Side-chain swaps in a minibinder against a bacterial GlcG/HbpS family heme-binding protein

The target is a bacterial heme-binding protein of the GlcG/HbpS family.

Target sequence: MTRKSIATASINRESATALIAAALSAAKDIGIPAAVAVVDATGYLRAFERTDDAPFLTVDVAVDKAWSSASFGYPTHVWNDYVSNDPKVAPLAYRPRMVAVGGGYPILEDGKLIGGIGISGGTYQQDQDACVAALTALGFELPA

Starting binder sequence: QRRRLSRNIRSLIRYLLRNFRDDGNGGDDDEEQEFMKALEKVAKAIKKSDDDDDDDDDVAESYYRELIRLLLAYLRYRRRNQRNEPRV

Computed backbone of the complex, before any changes:
């Protein structure tokens, strides 16, 4: 019998904190309020920050966008496409914590999932763009 | 010769092309065309640099930074054209 376990890795504190800062800078450039969450590879919160003007709803949404993207390894706008275009998949959007709205991205290192980032506060496209700006500013790869 | 940076450059170019082209929030045609010309110019320069020889890491990093600047310019452009959409 071979190995009964797998190795996993999660984003470290320094990188998660840097991602929060990069995302807030992107949100400022766009001119939107933002809650920004980073979760580790197991979906637990690793870092969080919220601008003063972000309504409290954005807190849970940002965390759950990060969680959703980390869980499956796909951005939340990809899930939006699936649920919008396939009625057999649409019930998935009603799962607790599942957020199929743009603004969540997996965090990848050398092709391996190490966490997720979620941003809430702007439109779904603005939140999505801010994720991309933060990830690319720190040299993280984007999913295909 | 930095494979990670090359992948990141390609991914960012793909994102910009995909999301700039027709996401339903097109703005001024002139401004859009100027952005696309700048993006295509950078993409062609990156492709020529890869073909010509081994990577100067400073040159590749310079192109990556320029793509990030284009992304930021795109974000500001979208700010002006997305004011009335719902926030989530």
């Amino acid at each position: 019998m071979t190995r009964k376990s797998i190795a996993t890795a999660s984003i470290n504190r320094e990188s998660a904190t840097a991602l929060i800062a990069a995302a807030l800078s992107a949100a400022k450039d766009i001119g939107i309020p933002a809650a920004v969450a980073v979760v580790d590879a197991t979906g637990y919160l690793r870092a969080f920050e919220r601008t003063d003007d972000a309504p409290f709803l954005t807190v849970d949404v940002a965390v759950d966008k990060a969680w959703s993207s980390a869980s499956f390894g796909y951005p939340t706008h990809v899930w939006n496409d699936y649920v919008s275009n396939d009625p057999k998949v649409a019930p998935l959007a009603y799962r607790p914590r599942m957020v199929a709205v743009g603004g969540g991205y997996p965090i990848l290192e050398d092709g391996k999932l190490i966490g997720g980032i979620g941003i809430s506060g702007g439109t779904y496209q603005q939140d999505q763009d801010a994720c991309v700006a933060a990830l690319t500013a720190l040299g993280f790869e984007l999913p295909a | 010769q930095r494979r990670r940076l090359s992948r990141n450059i390609r991914s960012l170019i793909r994102y910009l092309l995909r999301n700039f082209r027709d996401d339903g929030n097109g703005g001024d045609d002139d401004e859009e065309q100027e952005f696309m010309k700048a993006l295509e110019k950078v993409a062609k320069a990156i492709k020529k640099s890869d073909d010509d020889d081994d990577d100067d890491d400073d040159v590749a990093e310079s192109y990556y930074r320029e793509l990030i600047r284009l992304l930021l310019a795109y974000l500001r452009y979208r700010r002006r054209n997305q004011r009335n959409e719902p926030r989530v």

All structures and changes in binding described here are computed, not measured.

Step 1. When N19R and L71M are introduced into the starting binder, predicted binding improves. In helix 1, Asn19 hydrogen-bonds to target Gln125 and Gln128, whereas Arg19 rests against Gln125 and forms a salt bridge with target Asp129. In helix 3, Met71 keeps leucine's contact with target Ala133 but not with Val132. The new charge pair is a plausible source of the gain, although neither swap is tested alone. Both are carried forward.

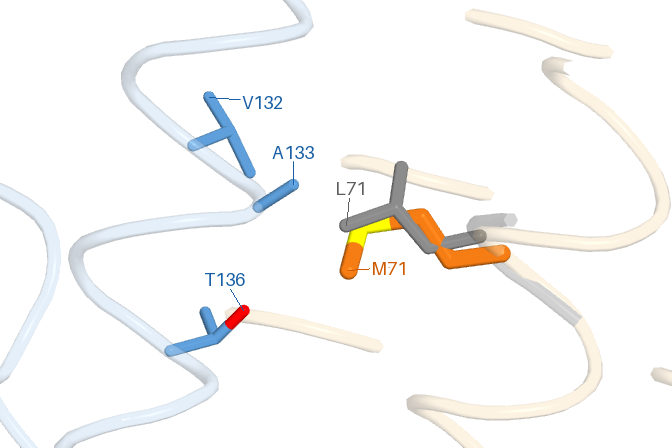
L71M beside target Val132, Ala133 and Thr136, with the old side chain gray, the new one orange and target residues blue. Dashes in these pictures mark polar contacts in a single prediction; the text counts only contacts that most of the models share.

Step 2. Putting R79K and R83K into the binder raises its predicted affinity. Lys79, in helix 3, lies against target Ile30 and Gly31 just as arginine does, and loop position 83 has no lasting target contact with either side chain. Both swaps preserve positive charge, and the contacts do not explain the gain. Both are kept.

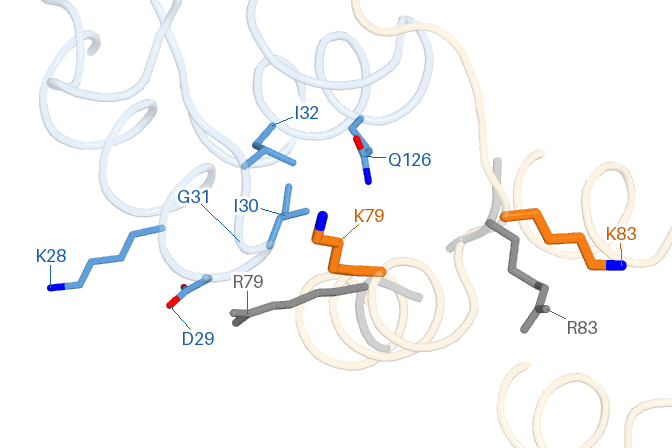
R79K and R83K with target residues Lys28 to Ile32 and Gln126.

Step 3. The effect of R19Q with E85N is a large drop in predicted affinity, and the binder can no longer be placed reliably on the target. Neutral glutamine cannot reproduce the salt bridge from Arg19 to target Asp129, while Glu85, in the C-terminal loop, only grazes target Thr123. Losing the bridge may contribute, but it is an incomplete explanation, since the starting binder docks with neutral Asn19. Neither swap is kept.

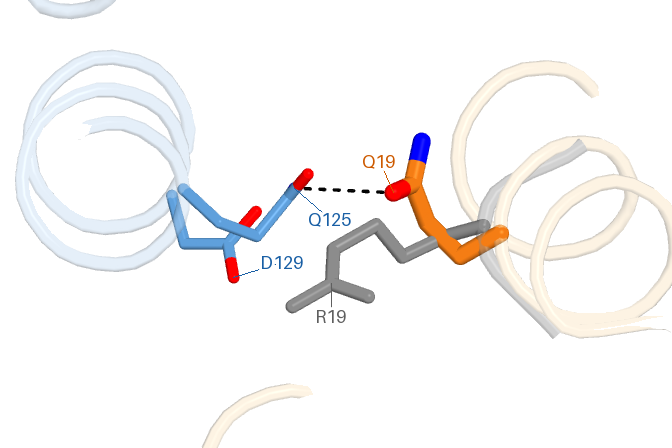
R19Q beside target Gln125 and Asp129.

Step 4. For R19Y, K79S, E85T and R87I together, the computed affinity is far lower. Tyr19 still meets target Gln125 and Asp129, but a hydrogen bond replaces the salt bridge. Ser79 gives up target Gly31 and hydrogen-bonds to the Ile30 backbone and Gln126. In the loop, Thr85 grazes target Thr123, and Ile87 adds Pro55 and Gly121 to the existing Gly122 contact. These additions may not compensate for removing positive charges near an acidic surface. The set is discarded.

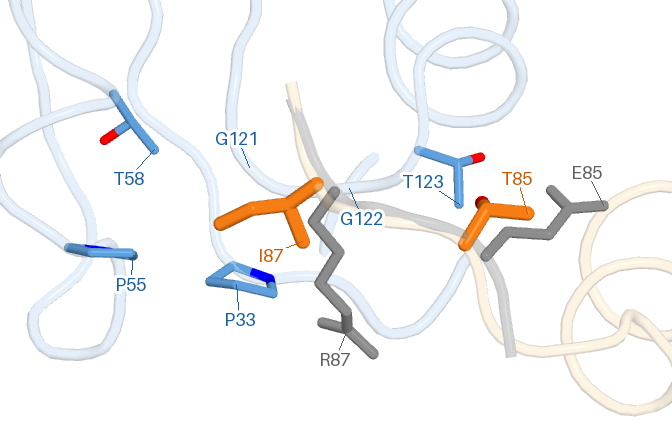
R87I and E85T with target Pro33, Pro55, Thr58 and Gly121 to Thr123.

Step 5. Given S11Y, I68H, M71S and L75R, the binder is expected to bind far worse, and no dependable complex emerges. In the best design so far, Ser11 touches target Leu142, while Ile68, Met71 and Leu75 line helix 3 against target Thr136, Ala133, and Ile30 with Asp129, respectively. Shrinking Met71 and placing a charge against Ile30 could disrupt this largely nonpolar packing, and tyrosine may crowd position 11. None of the swaps is retained.

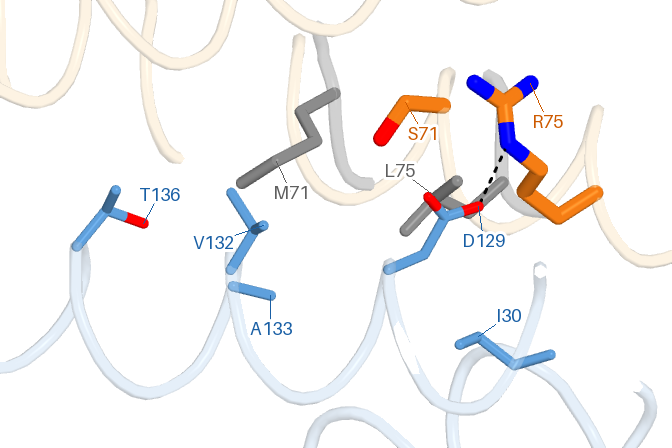
L75R and M71S with target Ile30, Asp129, Val132, Ala133 and Thr136.

Step 6. When L12I and R87A enter the best design so far, predicted binding declines sharply and the docking becomes uncertain. Binder Leu12 sits against target Thr136, and Arg87 against target Gly122. Isoleucine branches closer to the backbone and may fit the helical site less well, while alanine removes most of the loop side chain. Either could be responsible, and both are dropped.

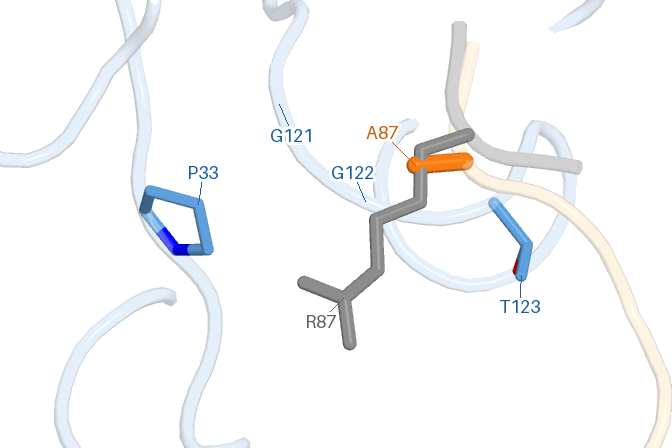
R87A near target Pro33 and Gly121 to Thr123.

Step 7. With S11Y and Y15D in the binder, predicted affinity falls steeply, leaving no trustworthy binding mode. Tyr15 in helix 1 hydrogen-bonds to target Asp129 and covers Val132. Aspartate would remove that ring and bring a negative charge toward Asp129, which probably repels it. Tyr11 again replaces a small residue beside target Leu142, though its own effect is unresolved. The pair is set aside.

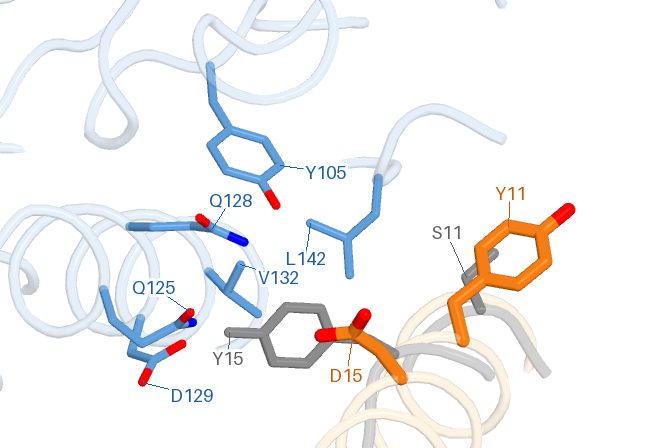
Y15D and S11Y with target Tyr105, Gln125, Gln128, Asp129, Val132 and Leu142.

Step 8. Combining R4N, R7L, R19Y and V88T greatly lowers predicted affinity and yields no reliable placement. The replaced helix 1 arginines form salt bridges with target Asp110, Glu141 and Asp129, respectively. Terminal Val88 nestles against target Val101 and Tyr124, with its backbone hydrogen-bonded to Lys65, Ser120 and Gly122. Threonine could keep those backbone bonds but adds a hydroxyl to a nonpolar contact. Lost charge pairing is a likely contributor, and the swaps are not adopted.

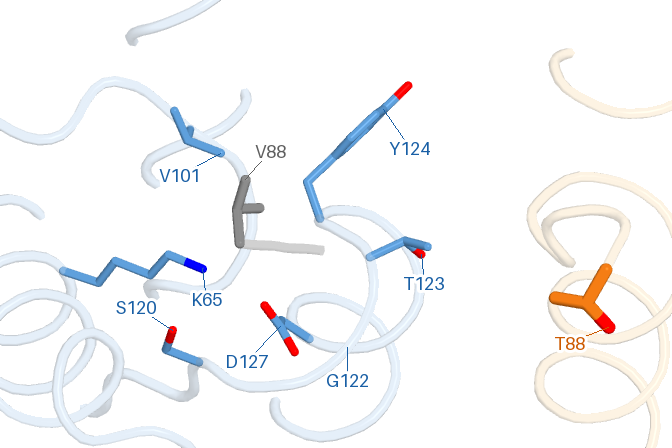
V88T, laid onto the earlier design's pose, with target Lys65, Val101, Ser120, Gly122 to Tyr124 and Asp127.

Step 9. For S11D, K79R and Q82A, the computed affinity is about level. Asp11 only brushes target Leu142, Arg79 loosens its contact with target Ile30 and Gly31, and Ala82 loses the loop's hydrogen bond to target Gln126. Binder Glu85 meanwhile settles against target Thr123. The weakened contacts appear dispensable, unless opposing effects cancel. The best design so far is unchanged.

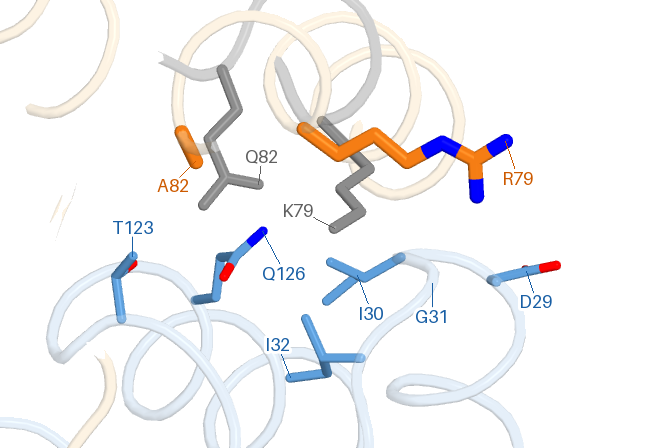
K79R and Q82A with target Asp29 to Ile32, Thr123 and Gln126.

Step 10. If the binder receives G26E, I68N, L72R and E85G, it is predicted to bind better. In helix 3, Leu72 only skims target Asp29 and Ala133, whereas Arg72 forms a salt bridge with Asp29, hydrogen-bonds to the side chain and backbone of Ser25, and lies against Ala26. Asn68 keeps the contact with target Thr136 and adds a hydrogen bond to it, and binder Met71 gains target Val132. Loop positions 26 and 85 contribute little or no contact before or after. Matching polar target groups with polar partners probably helps, though the credit cannot be divided. All four swaps are carried forward.

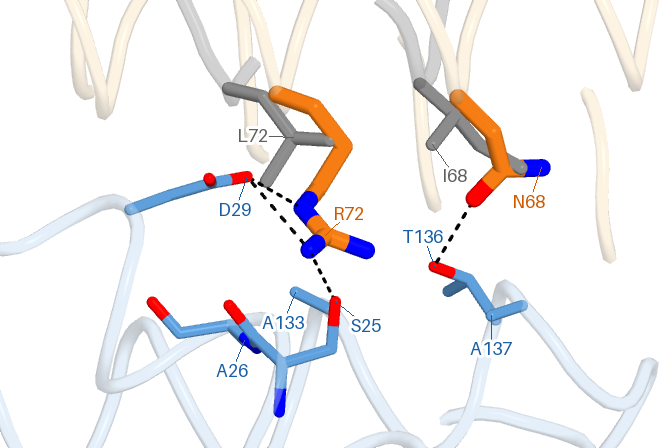
L72R and I68N with target Ser25, Ala26, Asp29, Ala133, Thr136 and Ala137.

Step 11. When L12H, M71L and R76H are introduced, predicted binding declines severely, with no well-defined complex. Histidine puts a polar ring where binder Leu12 meets target Thr136. At position 76, being shorter and mostly neutral, it is unlikely to sustain arginine's salt bridge with target Asp29. Leu71 already contacts target Val132 and Ala133 in the starting binder, so the histidines are the likelier causes. The swaps are discarded.

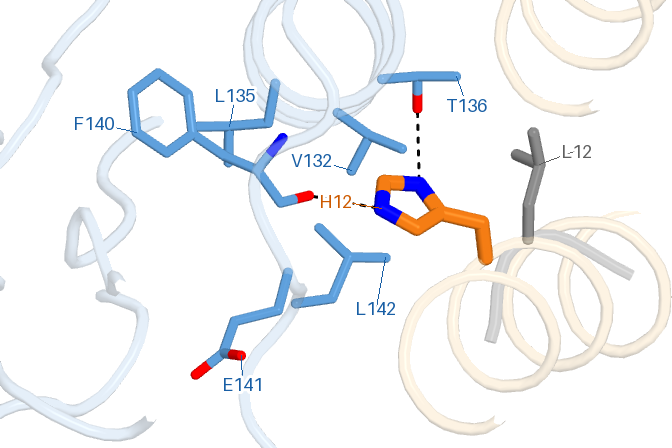
L12H with target Val132, Leu135, Thr136 and Phe140 to Leu142.

Step 12. Putting in N8L, S11T, N68D and M71F lowers predicted affinity by a wide margin. Leu8 lies along target Gly139 to Glu141 but cannot make asparagine's hydrogen bond to the Gly139 backbone. Asp68 loses target Thr136 and only grazes Ala137. Thr11 retains target Leu142, and Phe71 retains Val132 and Ala133. The lost hydrogen bonds may matter, and a negative charge at 68 probably suits nearby backbone carbonyls poorly. Nothing is carried forward.

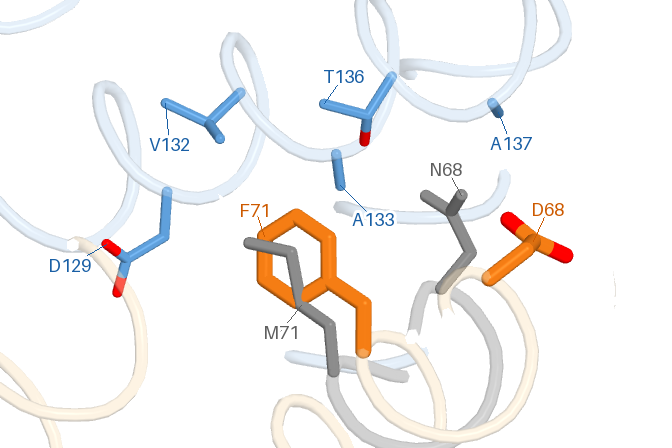
M71F and N68D with target Asp129, Val132, Ala133, Thr136 and Ala137.

Step 13. The effect of L17R, F20I and F35L is higher predicted affinity. None of these positions, in helices 1 and 2, holds a target contact before or after. Elsewhere, binder Asn68 gains hydrogen bonds to the backbone of target Thr136 and Ala137, and Leu75 takes over target Ala26 from Arg72. Repacking within the binder may adjust how helix 3 sits, but this is an inference. All three swaps are kept.

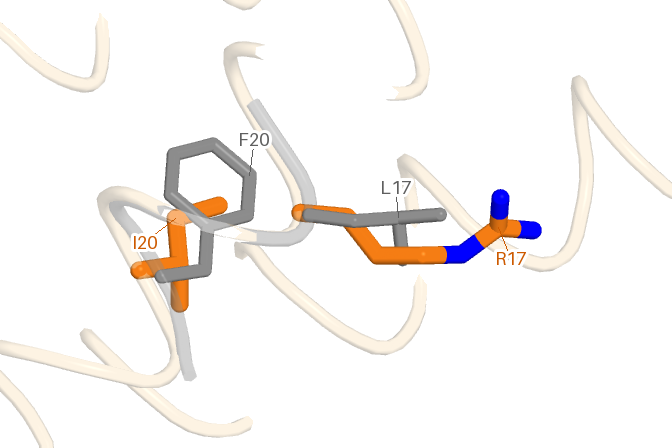
L17R and F20I, with no target residue close enough to draw.

Step 14. For R3A, R10K and S62R, the computed affinity is essentially flat. Positions 3 and 10 in helix 1 and position 62 in helix 3 make no persistent target contact in either version, which is consistent with their tolerating these changes. The swaps are not adopted.

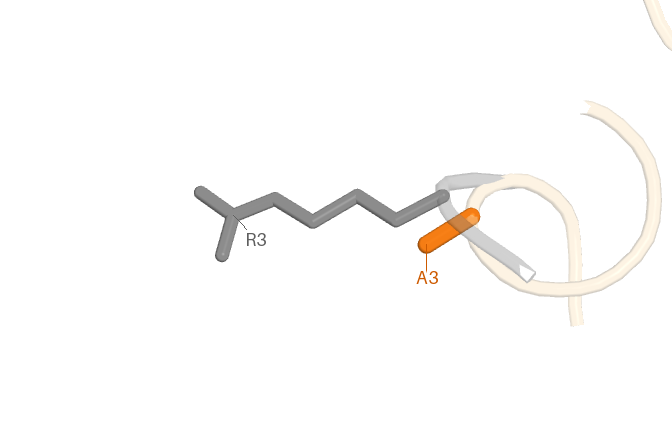
R3A, with no target residue close enough to draw.

Step 15. Given R18E and A60L, the binder is expected to bind about as well as before. Neither the charge reversal in helix 1 nor the larger side chain in helix 3 engages the target, in contrast to Arg19 immediately next to position 18. The best design so far stands.

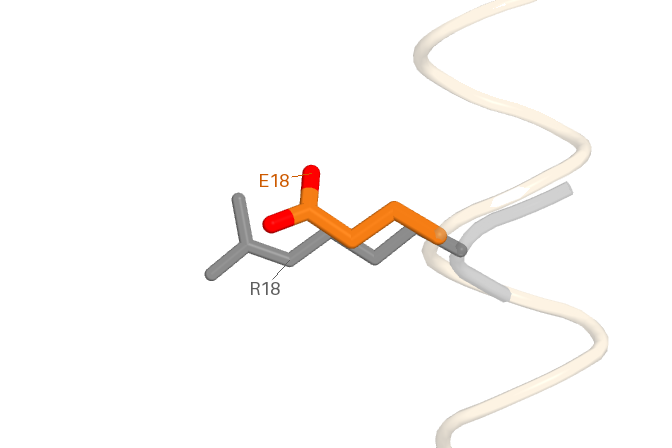
R18E, with no target residue close enough to draw.

Step 16. When L16I, N25A and D57T are introduced, predicted binding declines. These positions, in helix 1, a loop and helix 3, have no stable target contact before or after, yet binder Asn68 loses its hydrogen bond to the backbone of target Thr136. A small shift in the binder's fold may be responsible. The swaps are dropped.

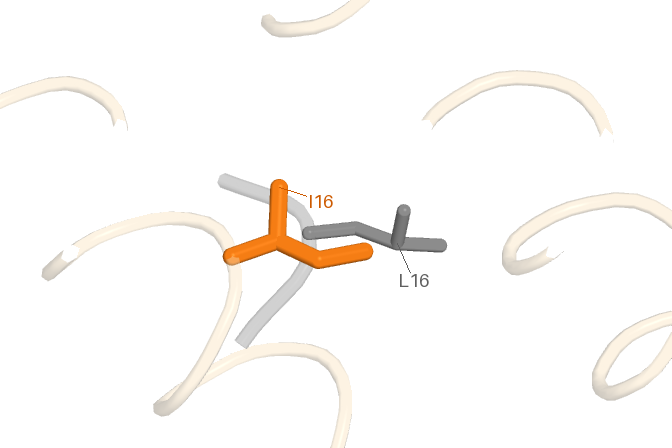
L16I, with no target residue close enough to draw.

The best design overall is that of step 13, which accumulates the swaps from steps 1, 2, 10 and 13. It has a confidently modelled interface and is predicted to bind far better than the starting design.

Final binder sequence: QRRRLSRNIRSLIRYLRRRIRDDGNEGDDDEEQELMKALEKVAKAIKKSDDDDDDDDDVAESYYRELNRLMRAYLRYRKRNQKNGPRV

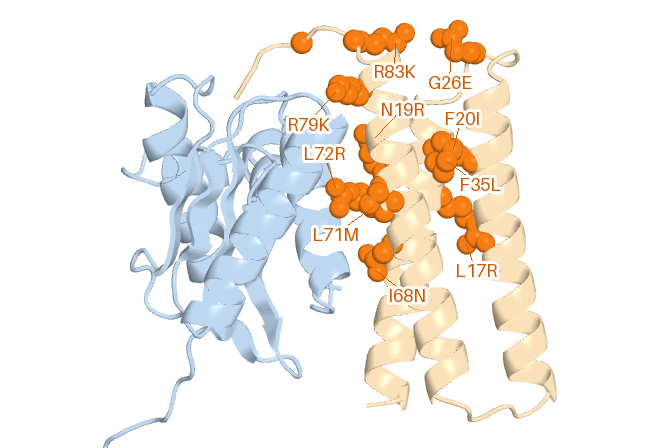
The whole final complex, with the target pale blue, the binder pale orange and side chains that differ from the start as orange spheres.

The predictions favor nonpolar packing flanked by positive charges that meet the target's acidic residues. On helix 1, binder Arg4 pairs with target Asp110 and Arg19 with Asp129. On helix 3, Arg72 and Arg76 pair with target Asp29. Between these charges, binder Leu12, Tyr15, Tyr64, Met71 and Leu75 cover target Thr136, Val132, Ala133 and Ile30. Neutral hydrogen-bond donors suit the target backbone around Thr136 to Gly139, as binder Asn8, Tyr64 and Asn68 illustrate. At the C-terminus, Arg87 lies over target Gly121 and Gly122, while Val88 supplies backbone hydrogen bonds and a small nonpolar side chain against target Val101 and Tyr124.

The predictions disfavor sets of swaps that remove the salt-bridging arginines, place aspartate at binder position 15 or 68, put tyrosine at 11, or disturb Leu12, Met71 and Leu75. Because every step combines swaps, these preferences are inferred from groups. Positions away from the target often tolerate change, but replacing hydrophobic residues there accompanies both a gain and a loss in predicted binding.